# A nanobody against a Lentisphaerae nucleotidyltransferase domain

The target is a nucleotidyltransferase domain protein from Lentisphaerae bacterium ADurb.BinA184, possibly represented here by a single domain.

Target sequence: MSQMLNERDIQEIVRRIVEVADPERIILFGSYANGTATEDSDVDLLVVTEALVGPREETVRVRRALDPFRVGFDLILCSTEDFEVRRQAKWHIVYEADKTGRLLYDRRGIQPTGAQRVA

Starting nanobody: QVQLVETGGGLVQAGGSLRLSCVASGGTSSIRMVGWFRQAPGKERDFVAGINWKYGGAYYQDSVKGRFTISRDNAKNTVYLQMNSLKPEDTAVYYCKALVFRRDYGYVDYDVWGRGTLVTVSS

The predicted pose of the binder on its target:
Amino acid sequence: MSQMLNERDIQEIVRRIVEVADPERIILFGSYANGTATEDSDVDLLVVTEALVGPREETVRVRRALDPFRVGFDLILCSTEDFEVRRQAKWHIVYEADKTGRLLYDRRGIQPTGAQRVA
Amino acid sequence: QVQLVETGGGLVQAGGSLRLSCVASGGTSSIRMVGWFRQAPGKERDFVAGINWKYGGAYYQDSVKGRFTISRDNAKNTVYLQMNSLKPEDTAVYYCKALVFRRDYGYVDYDVWGRGTLVTVSS
Repeated sequence: MSQMLNERDIQEIVRRIVEVADPERIILFGSYANGTATEDSDVDLLVVTEALVGPREETVRVRRALDPFRVGFDLILCSTEDFEVRRQAKWHIVYEADKTGRLLYDRRGIQPTGAQRVA
Repeated sequence: QVQLVETGGGLVQAGGSLRLSCVASGGTSSIRMVGWFRQAPGKERDFVAGINWKYGGAYYQDSVKGRFTISRDNAKNTVYLQMNSLKPEDTAVYYCKALVFRRDYGYVDYDVWGRGTLVTVSS
């Protein structure tokens, strides 16, 4: 029986991260995003927050929210400012996540026509 | 602390080939990306190619795409840059760079550079 995460698991991961970190963006990258994941694969996540004052503390909070999942997580947290700079640099892991990853959550990306607060 | 040593530079005729090696040591499990950069006389260091340490995804500056190939040998903690169809414009000191990830910070804390290897392409 495979121990790999399914789409329901991914959606729950997103919900938990949003609850504890209120991110601007969550991007799945690496083997889960490119379809090469196995039951031994880590889940690679980039979590972008508008401000990142205590990155160690924030990382711990996110890791704890994900404790119920029995997989390894490689978490990269960055501020929106760092994300915008580093997404332009081909040599940076943020660039890879941005270009090859799967966007799981965007705070401003939900667009049901009647529900979007037109800003 | 991660250390990087480049080898393989030299003098080559235009149209020729060279293979550069970047050997990493010290805490290599903390490396997430390795890249090659080059600095021509009087110019800034420019990105050439990069590779994801864990997954092997490769990235190239447009001017070298199709001519250069970056690769990784996990057993040797080595990243290679195969440079084919070399042009005089490729003359530069080539530097290896690593992006190092502190496990508990969720943030890339520092870059590490090698000391460089000279490539000269004569016309």

The site includes an acidic patch (Asp42, Asp44, Asp74), a strand carrying Ile76, Leu77 and Cys78, and a loop and helix running from Lys90 to Glu96. All structures and rankings here come from computation, and no affinity has been measured.

Numbering is sequential along each chain and follows no antibody scheme. Residues belong to the nanobody unless marked as the target's. Each variant is built on and compared with the working design, the best so far.

## The CDR2 and CDR3 loops

The first variant combines p.Leu99Asp and p.Asp109Leu in CDR3, and predicted affinity decreases sharply. Leu99 originally rests against target Trp91 and His92, while Asp109 has no steady partner. The variant cannot be placed reliably on the target, so its contacts offer no explanation.

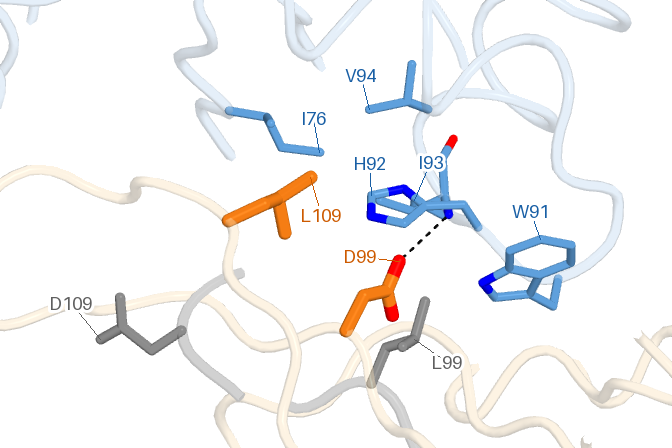
Mutations p.Leu99Asp and p.Asp109Leu near target Trp91, His92 and Ile93, with old side chains gray, new ones orange and target residues blue. In every panel, a dashed line is a polar contact in that particular model; a bond that most other predictions lack is treated as absent in the text.

The pair p.Tyr105Arg and p.Tyr107Ser ranks lower. Tyr105 lies against target Arg56, with its backbone hydrogen-bonded to target Thr59, and Tyr107 grazes target Leu77. An arginine beside another arginine could be repelled, but the variant's placement is too uncertain to tell.

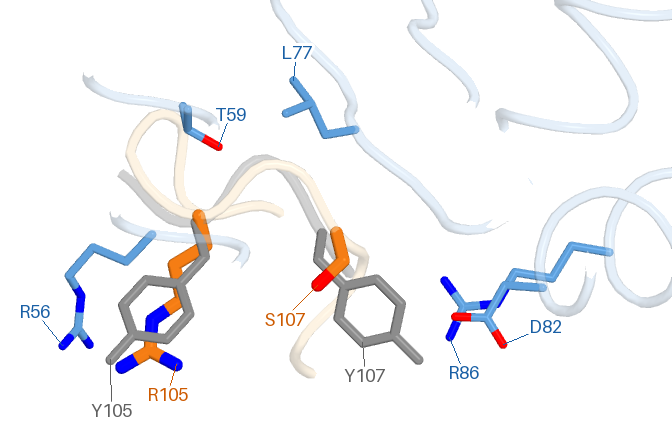
Mutations p.Tyr105Arg and p.Tyr107Ser with target Arg56, Thr59 and Leu77.

Together, p.Tyr55Lys and p.Arg103Tyr are expected to hurt considerably. Tyr55 in CDR2 covers target Gly30 and Ser31 and hydrogen-bonds to target Asp44, whereas Arg103 only brushes target Arg63. Lysine lacks the flat ring and may fit poorly, although no dependable binding mode emerges.

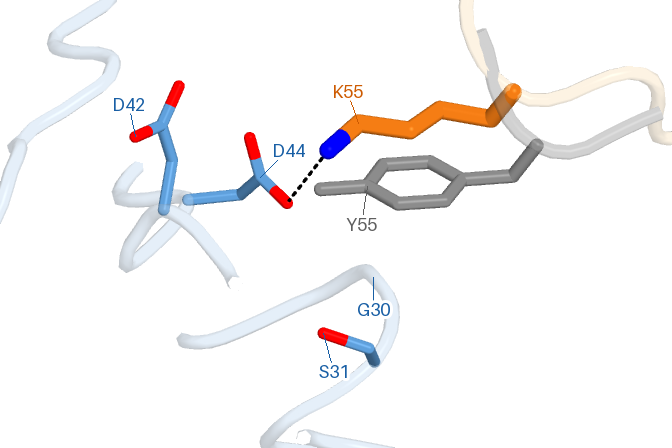
Mutation p.Tyr55Lys with target Gly30, Ser31 and Asp44.

Introducing p.Tyr59Ile with p.Lys97Ile is predicted to be highly damaging. Tyr59 leans on target Tyr95 and Glu96, hydrogen-bonding to the latter, and Lys97 lies against target Trp91. Both replacements remove polar groups, but the resulting complex is too poorly defined to show which matters.

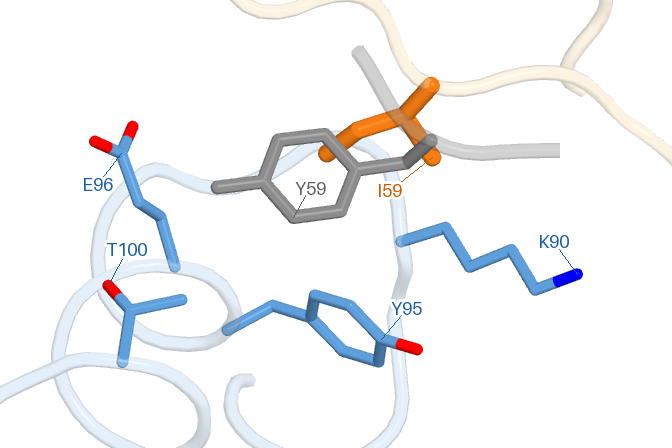
Mutation p.Tyr59Ile with target Tyr95 and Glu96.

With p.Tyr59Phe and p.Asp104Ile, the variant ranks far lower. Phenylalanine keeps the ring but lacks the hydroxyl that can bond to target Glu96. Asp104 only skims target Arg56 and Thr59. The new placement is unreliable, and either mutation could be responsible.

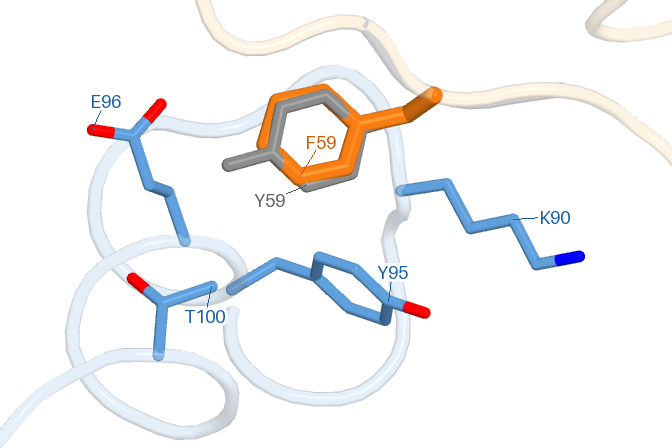
Mutation p.Tyr59Phe, overlaid on the earlier design's pose, with target Tyr95 and Glu96.

Next come p.Gly57Ser and p.Leu99Asp, and predicted affinity increases. Gly57 has no steady contact, but serine supplies a hydrogen bond to target Glu96. Asp99 retains only a light touch on target Trp91 and His92, and the salt bridge to target Asp44 passes from Arg32 to Lys54. The serine is a plausible source of the gain, and aspartate at 99 is evidently acceptable in this combination. Both mutations enter the working design.

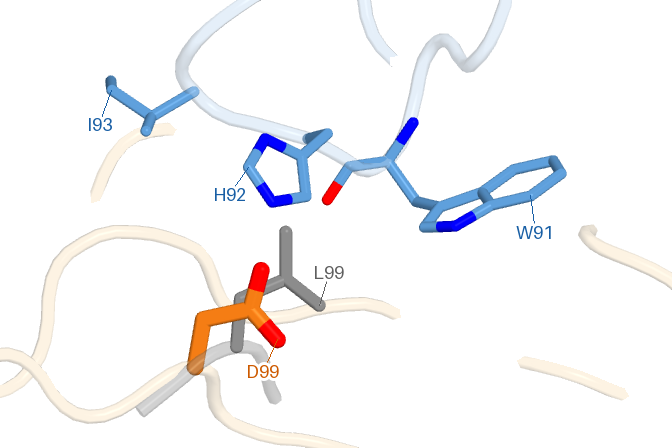
Mutation p.Leu99Asp with target Trp91, His92 and Ile93.

## Along the target's Ile76 to Cys78 strand

Combining p.Arg32Lys in CDR1 with p.Tyr107Ser is predicted to stabilize the complex. Lys32 preserves arginine's salt bridge to target Asp74 and adds packing against target Ile93. Position 107 leaves target Pro55 to settle against target Ile76 and Leu77, hydrogen-bonding to the latter's backbone. Val108 takes over at target Pro55, while Tyr105 loses its backbone bond. The smaller serine may let the loop approach the strand more closely. Both mutations are kept.

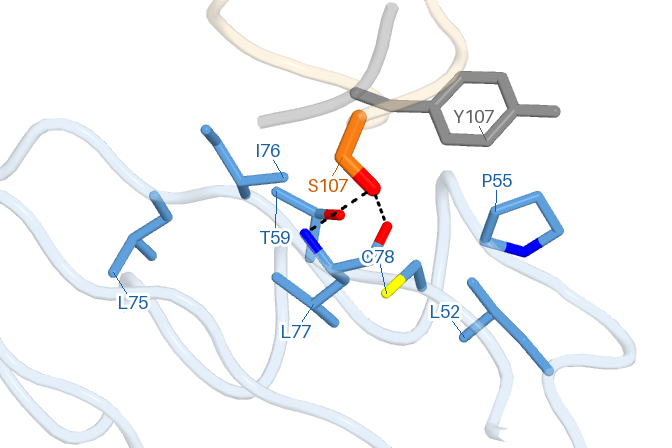
Mutation p.Tyr107Ser with target Pro55, Ile76 and Leu77.

The mutations p.Phe101Gly and p.Asp104Glu bring a large decrease in predicted affinity. Glycine gives up Phe101's packing against target Ile76 and Ile93, Glu104 loses a faint contact with target Val60, and Ser107 releases target Leu77. Uncovering a hydrophobic patch is a likely cost.

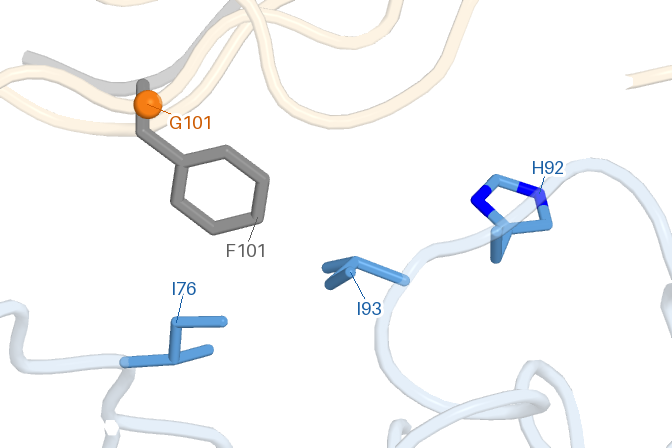
Mutation p.Phe101Gly with target Ile76, His92 and Ile93.

A variant carrying p.Asp104Gly and p.Ser107Lys is predicted to destabilize the complex severely. Gly104 remains peripheral, near target Thr59 and Arg63. Lys107 finds no steady partner and forfeits serine's packing and hydrogen bond, suggesting that a long, charged side chain suits this largely nonpolar strand poorly.

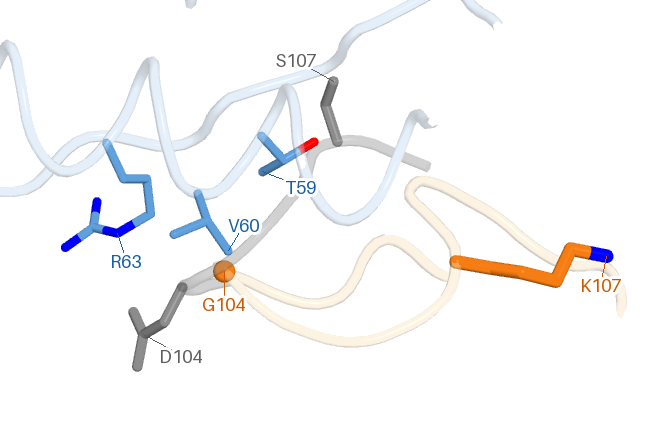
Mutations p.Ser107Lys and p.Asp104Gly, with the old binder overlaid on the new pose, near target Thr59, Val60 and Arg63.

Pairing p.Tyr59Asn with p.Lys97Glu is predicted to be tolerated, with essentially no change in rank. Asn59 exchanges tyrosine's contacts for a hydrogen bond to the backbone of target Lys90, and Glu97 loses a marginal contact with target Trp91. Ser107 releases target Leu77 as Gly106 bonds to its backbone. These trades may cancel, and the working design is unchanged.

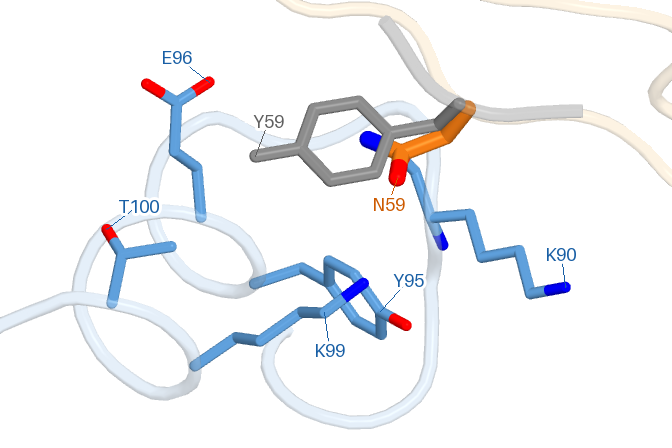
Mutation p.Tyr59Asn with target Lys90, Tyr95 and Glu96.

The combination of p.Phe101Leu and p.Ser107Tyr is expected to hurt. Leu101 still reaches target Ile76 but no longer target Ile93, so it may be too small to span the patch. Tyr107 touches target Leu77 without serine's hydrogen bond, and Lys54 loses its bridge to target Asp44.

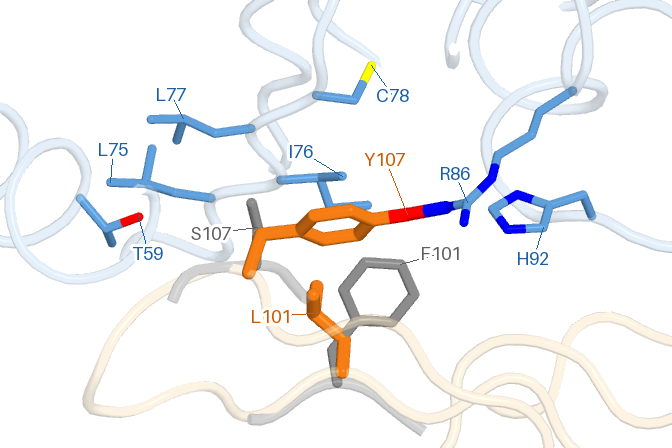
Mutations p.Ser107Tyr and p.Phe101Leu with target Ile76, Leu77 and Cys78.

When p.Ser57Pro accompanies p.Ser107Tyr, the variant ranks much lower. Proline cannot donate serine's hydrogen bond to target Glu96 and may also constrain CDR2. Tyr107 makes only glancing contact with target Leu77 and Asp82, so both positions lose their hold.

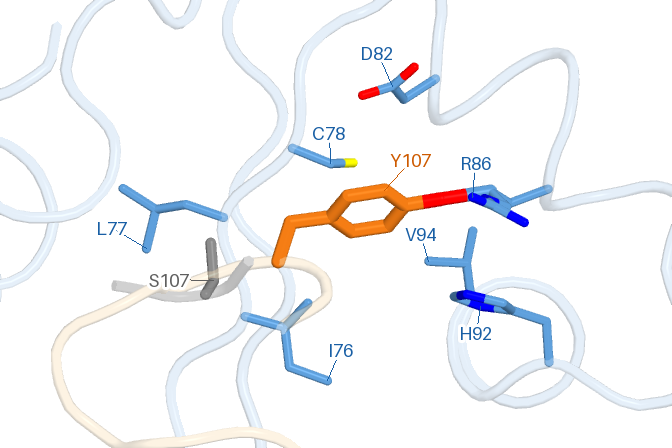
Mutation p.Ser107Tyr with target Ile76, Leu77 and Asp82.

## The target's His92 loop and surrounding charges

The mutations p.Asp99Glu and p.Ser107Leu are predicted to be advantageous. Aspartate hardly reaches the target, but glutamate, one methylene longer, packs against target His92 and Ile93. It also hydrogen-bonds to target His92 and the backbone of target Ile93. Leu107 trades serine's contacts for nonpolar packing on target Cys78. Glutamate's reach probably contributes, although the effects are not separated. Both join the working design.

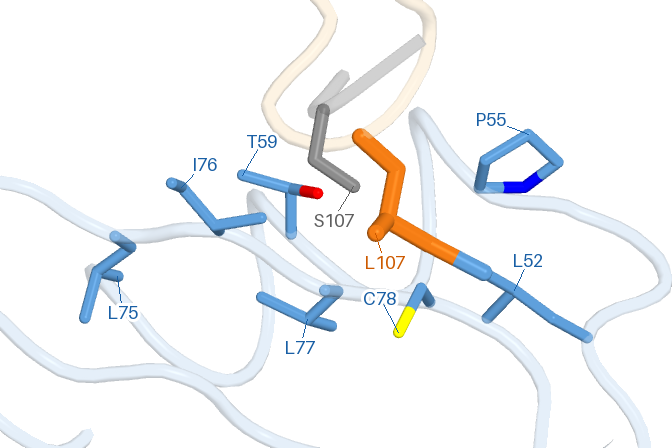
Mutation p.Ser107Leu with target Ile76, Leu77 and Cys78.

With p.Lys32Arg and p.Arg103Asp, predicted affinity decreases. Arg32 keeps the bridge to target Asp74 and the contact with target Ile93, but loses target Ile76. Asp103 removes a positive charge near target Arg63 without gaining a partner. That relief apparently does not offset the thinner packing, which includes Val108 leaving target Pro55.

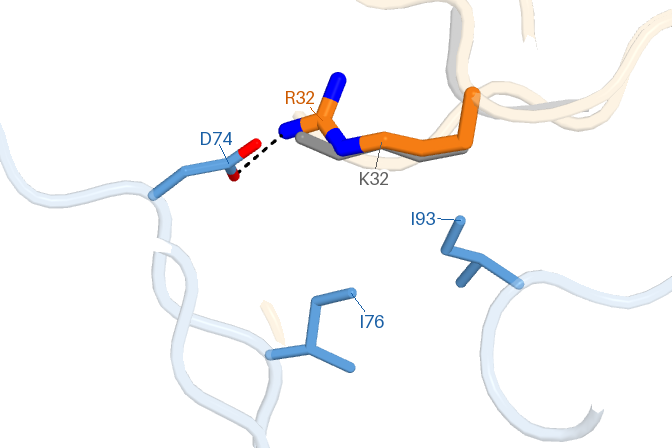
Mutation p.Lys32Arg with target Asp74, Ile76 and Ile93.

Changing CDR2 by p.Asn52Gly and p.Tyr59Trp is predicted to be very damaging. Tryptophan extends tyrosine's packing to target Lys99 and Thr100, and Asp104 gains a bridge to target Arg63. However, positions 52, 57 and 59 all lose their hydrogen bonds to target Glu96. The added surface seems a poor exchange for leaving that carboxylate without its donors.

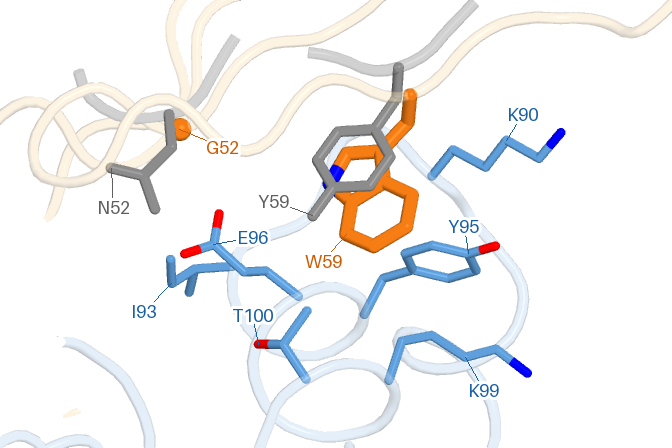
Mutations p.Tyr59Trp and p.Asn52Gly with target Tyr95, Glu96, Lys99 and Thr100.

The variant with p.Glu99Asn and p.Asp109Arg ranks far lower. Asn99 keeps glutamate's hydrogen bonds but loses its packing on target Ile93. In the working design, Asp109 forms a salt bridge with target Arg86. Arg109 instead pairs with target Asp82 while sitting close to target Arg86, where repulsion may outweigh the new bridge.

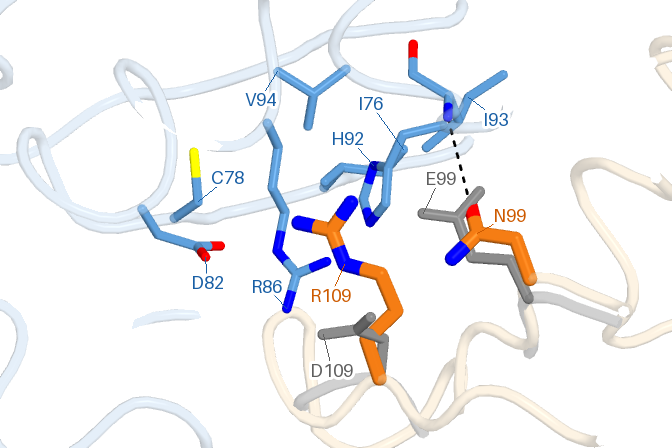
Mutations p.Glu99Asn and p.Asp109Arg with target Asp82, Arg86, His92 and Ile93.

Together, p.Asn52Val and p.Leu107Tyr leave predicted affinity about the same. Val52 replaces the hydrogen bond to target Glu96 with packing that extends to target Ile93. Tyr55 switches its bond from target Asp44 to Glu96, and Lys54 loses target Asp42. Tyr107 now spreads across target Leu52, Pro55, Leu77 and Cys78 and bonds to target Asp82, so its fit appears to depend on context. Neither mutation is kept.

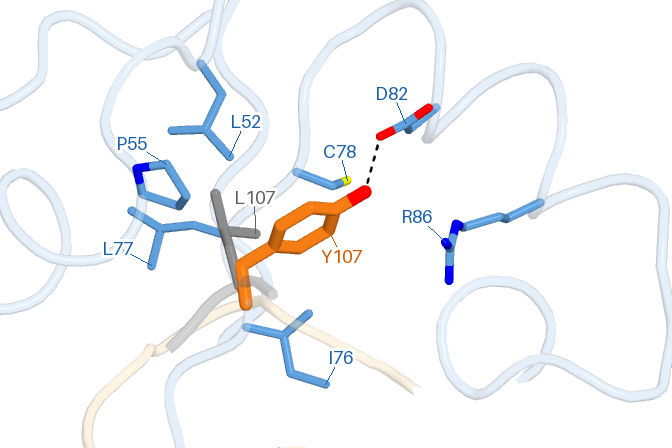
Mutation p.Leu107Tyr with target Leu52, Pro55, Leu77, Cys78 and Asp82.

Introducing p.Ser57Asp and p.Asp109Ser is predicted to destabilize the complex. Asp57 puts a negative charge beside target Glu96 where serine offered a hydrogen bond. Ser109 reduces the salt bridge with target Arg86 to a hydrogen bond. Both changes plausibly weaken charge complementarity.

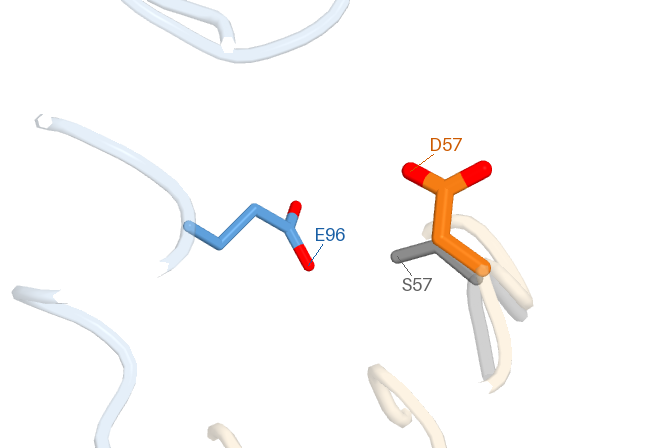
Mutation p.Ser57Asp with target Glu96.

## The assembled interface

The best design overall carries p.Arg32Lys, p.Gly57Ser, p.Leu99Glu and p.Tyr107Leu relative to the start. It ranks far higher than the starting nanobody, and its interface is predicted with confidence.

Final nanobody: QVQLVETGGGLVQAGGSLRLSCVASGGTSSIKMVGWFRQAPGKERDFVAGINWKYGSAYYQDSVKGRFTISRDNAKNTVYLQMNSLKPEDTAVYYCKAEVFRRDYGLVDYDVWGRGTLVTVSS

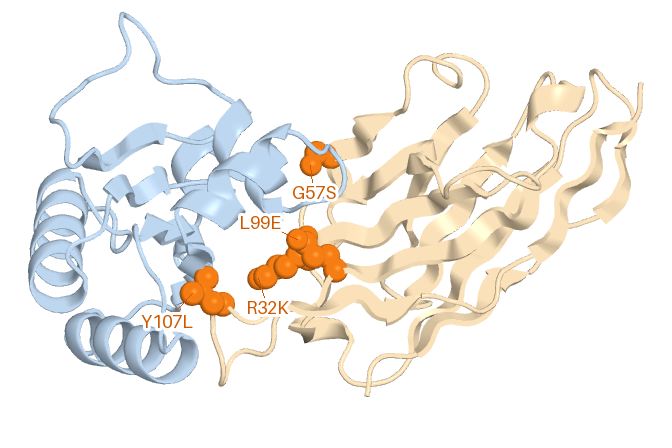
The whole final complex, with the target pale blue, the nanobody pale orange and side chains that differ from the start as orange spheres.

## What the target wants from a binder

Because the mutations come in pairs, preferences at single positions remain inferences. The predictions favor hydrogen-bond donors around target Glu96, supplied by Asn52, Ser57 and Tyr59. Replacing one can be tolerated when other contacts form. The target's acidic patch is matched by Lys32 and Lys54, with Tyr55 adding a ring and a hydroxyl.

On the nonpolar surfaces, the predictions favor Phe101 spanning target Ile76 and Ile93, and an uncharged residue such as Leu107 against the strand. Met33, Phe37 and Phe47, never varied, cover target Trp91. Glu99 offers both the length and the hydrogen-bond acceptors to engage target His92 and Ile93, while Asp109 complements target Arg86.

The predictions discourage shrinking Phe101, placing lysine at 107, stripping target Glu96 of its donors, and introducing like charges beside target Glu96 or Arg86. Asp104 also deserves caution: every variant replacing it ranks far lower, although its faint contacts do not explain why.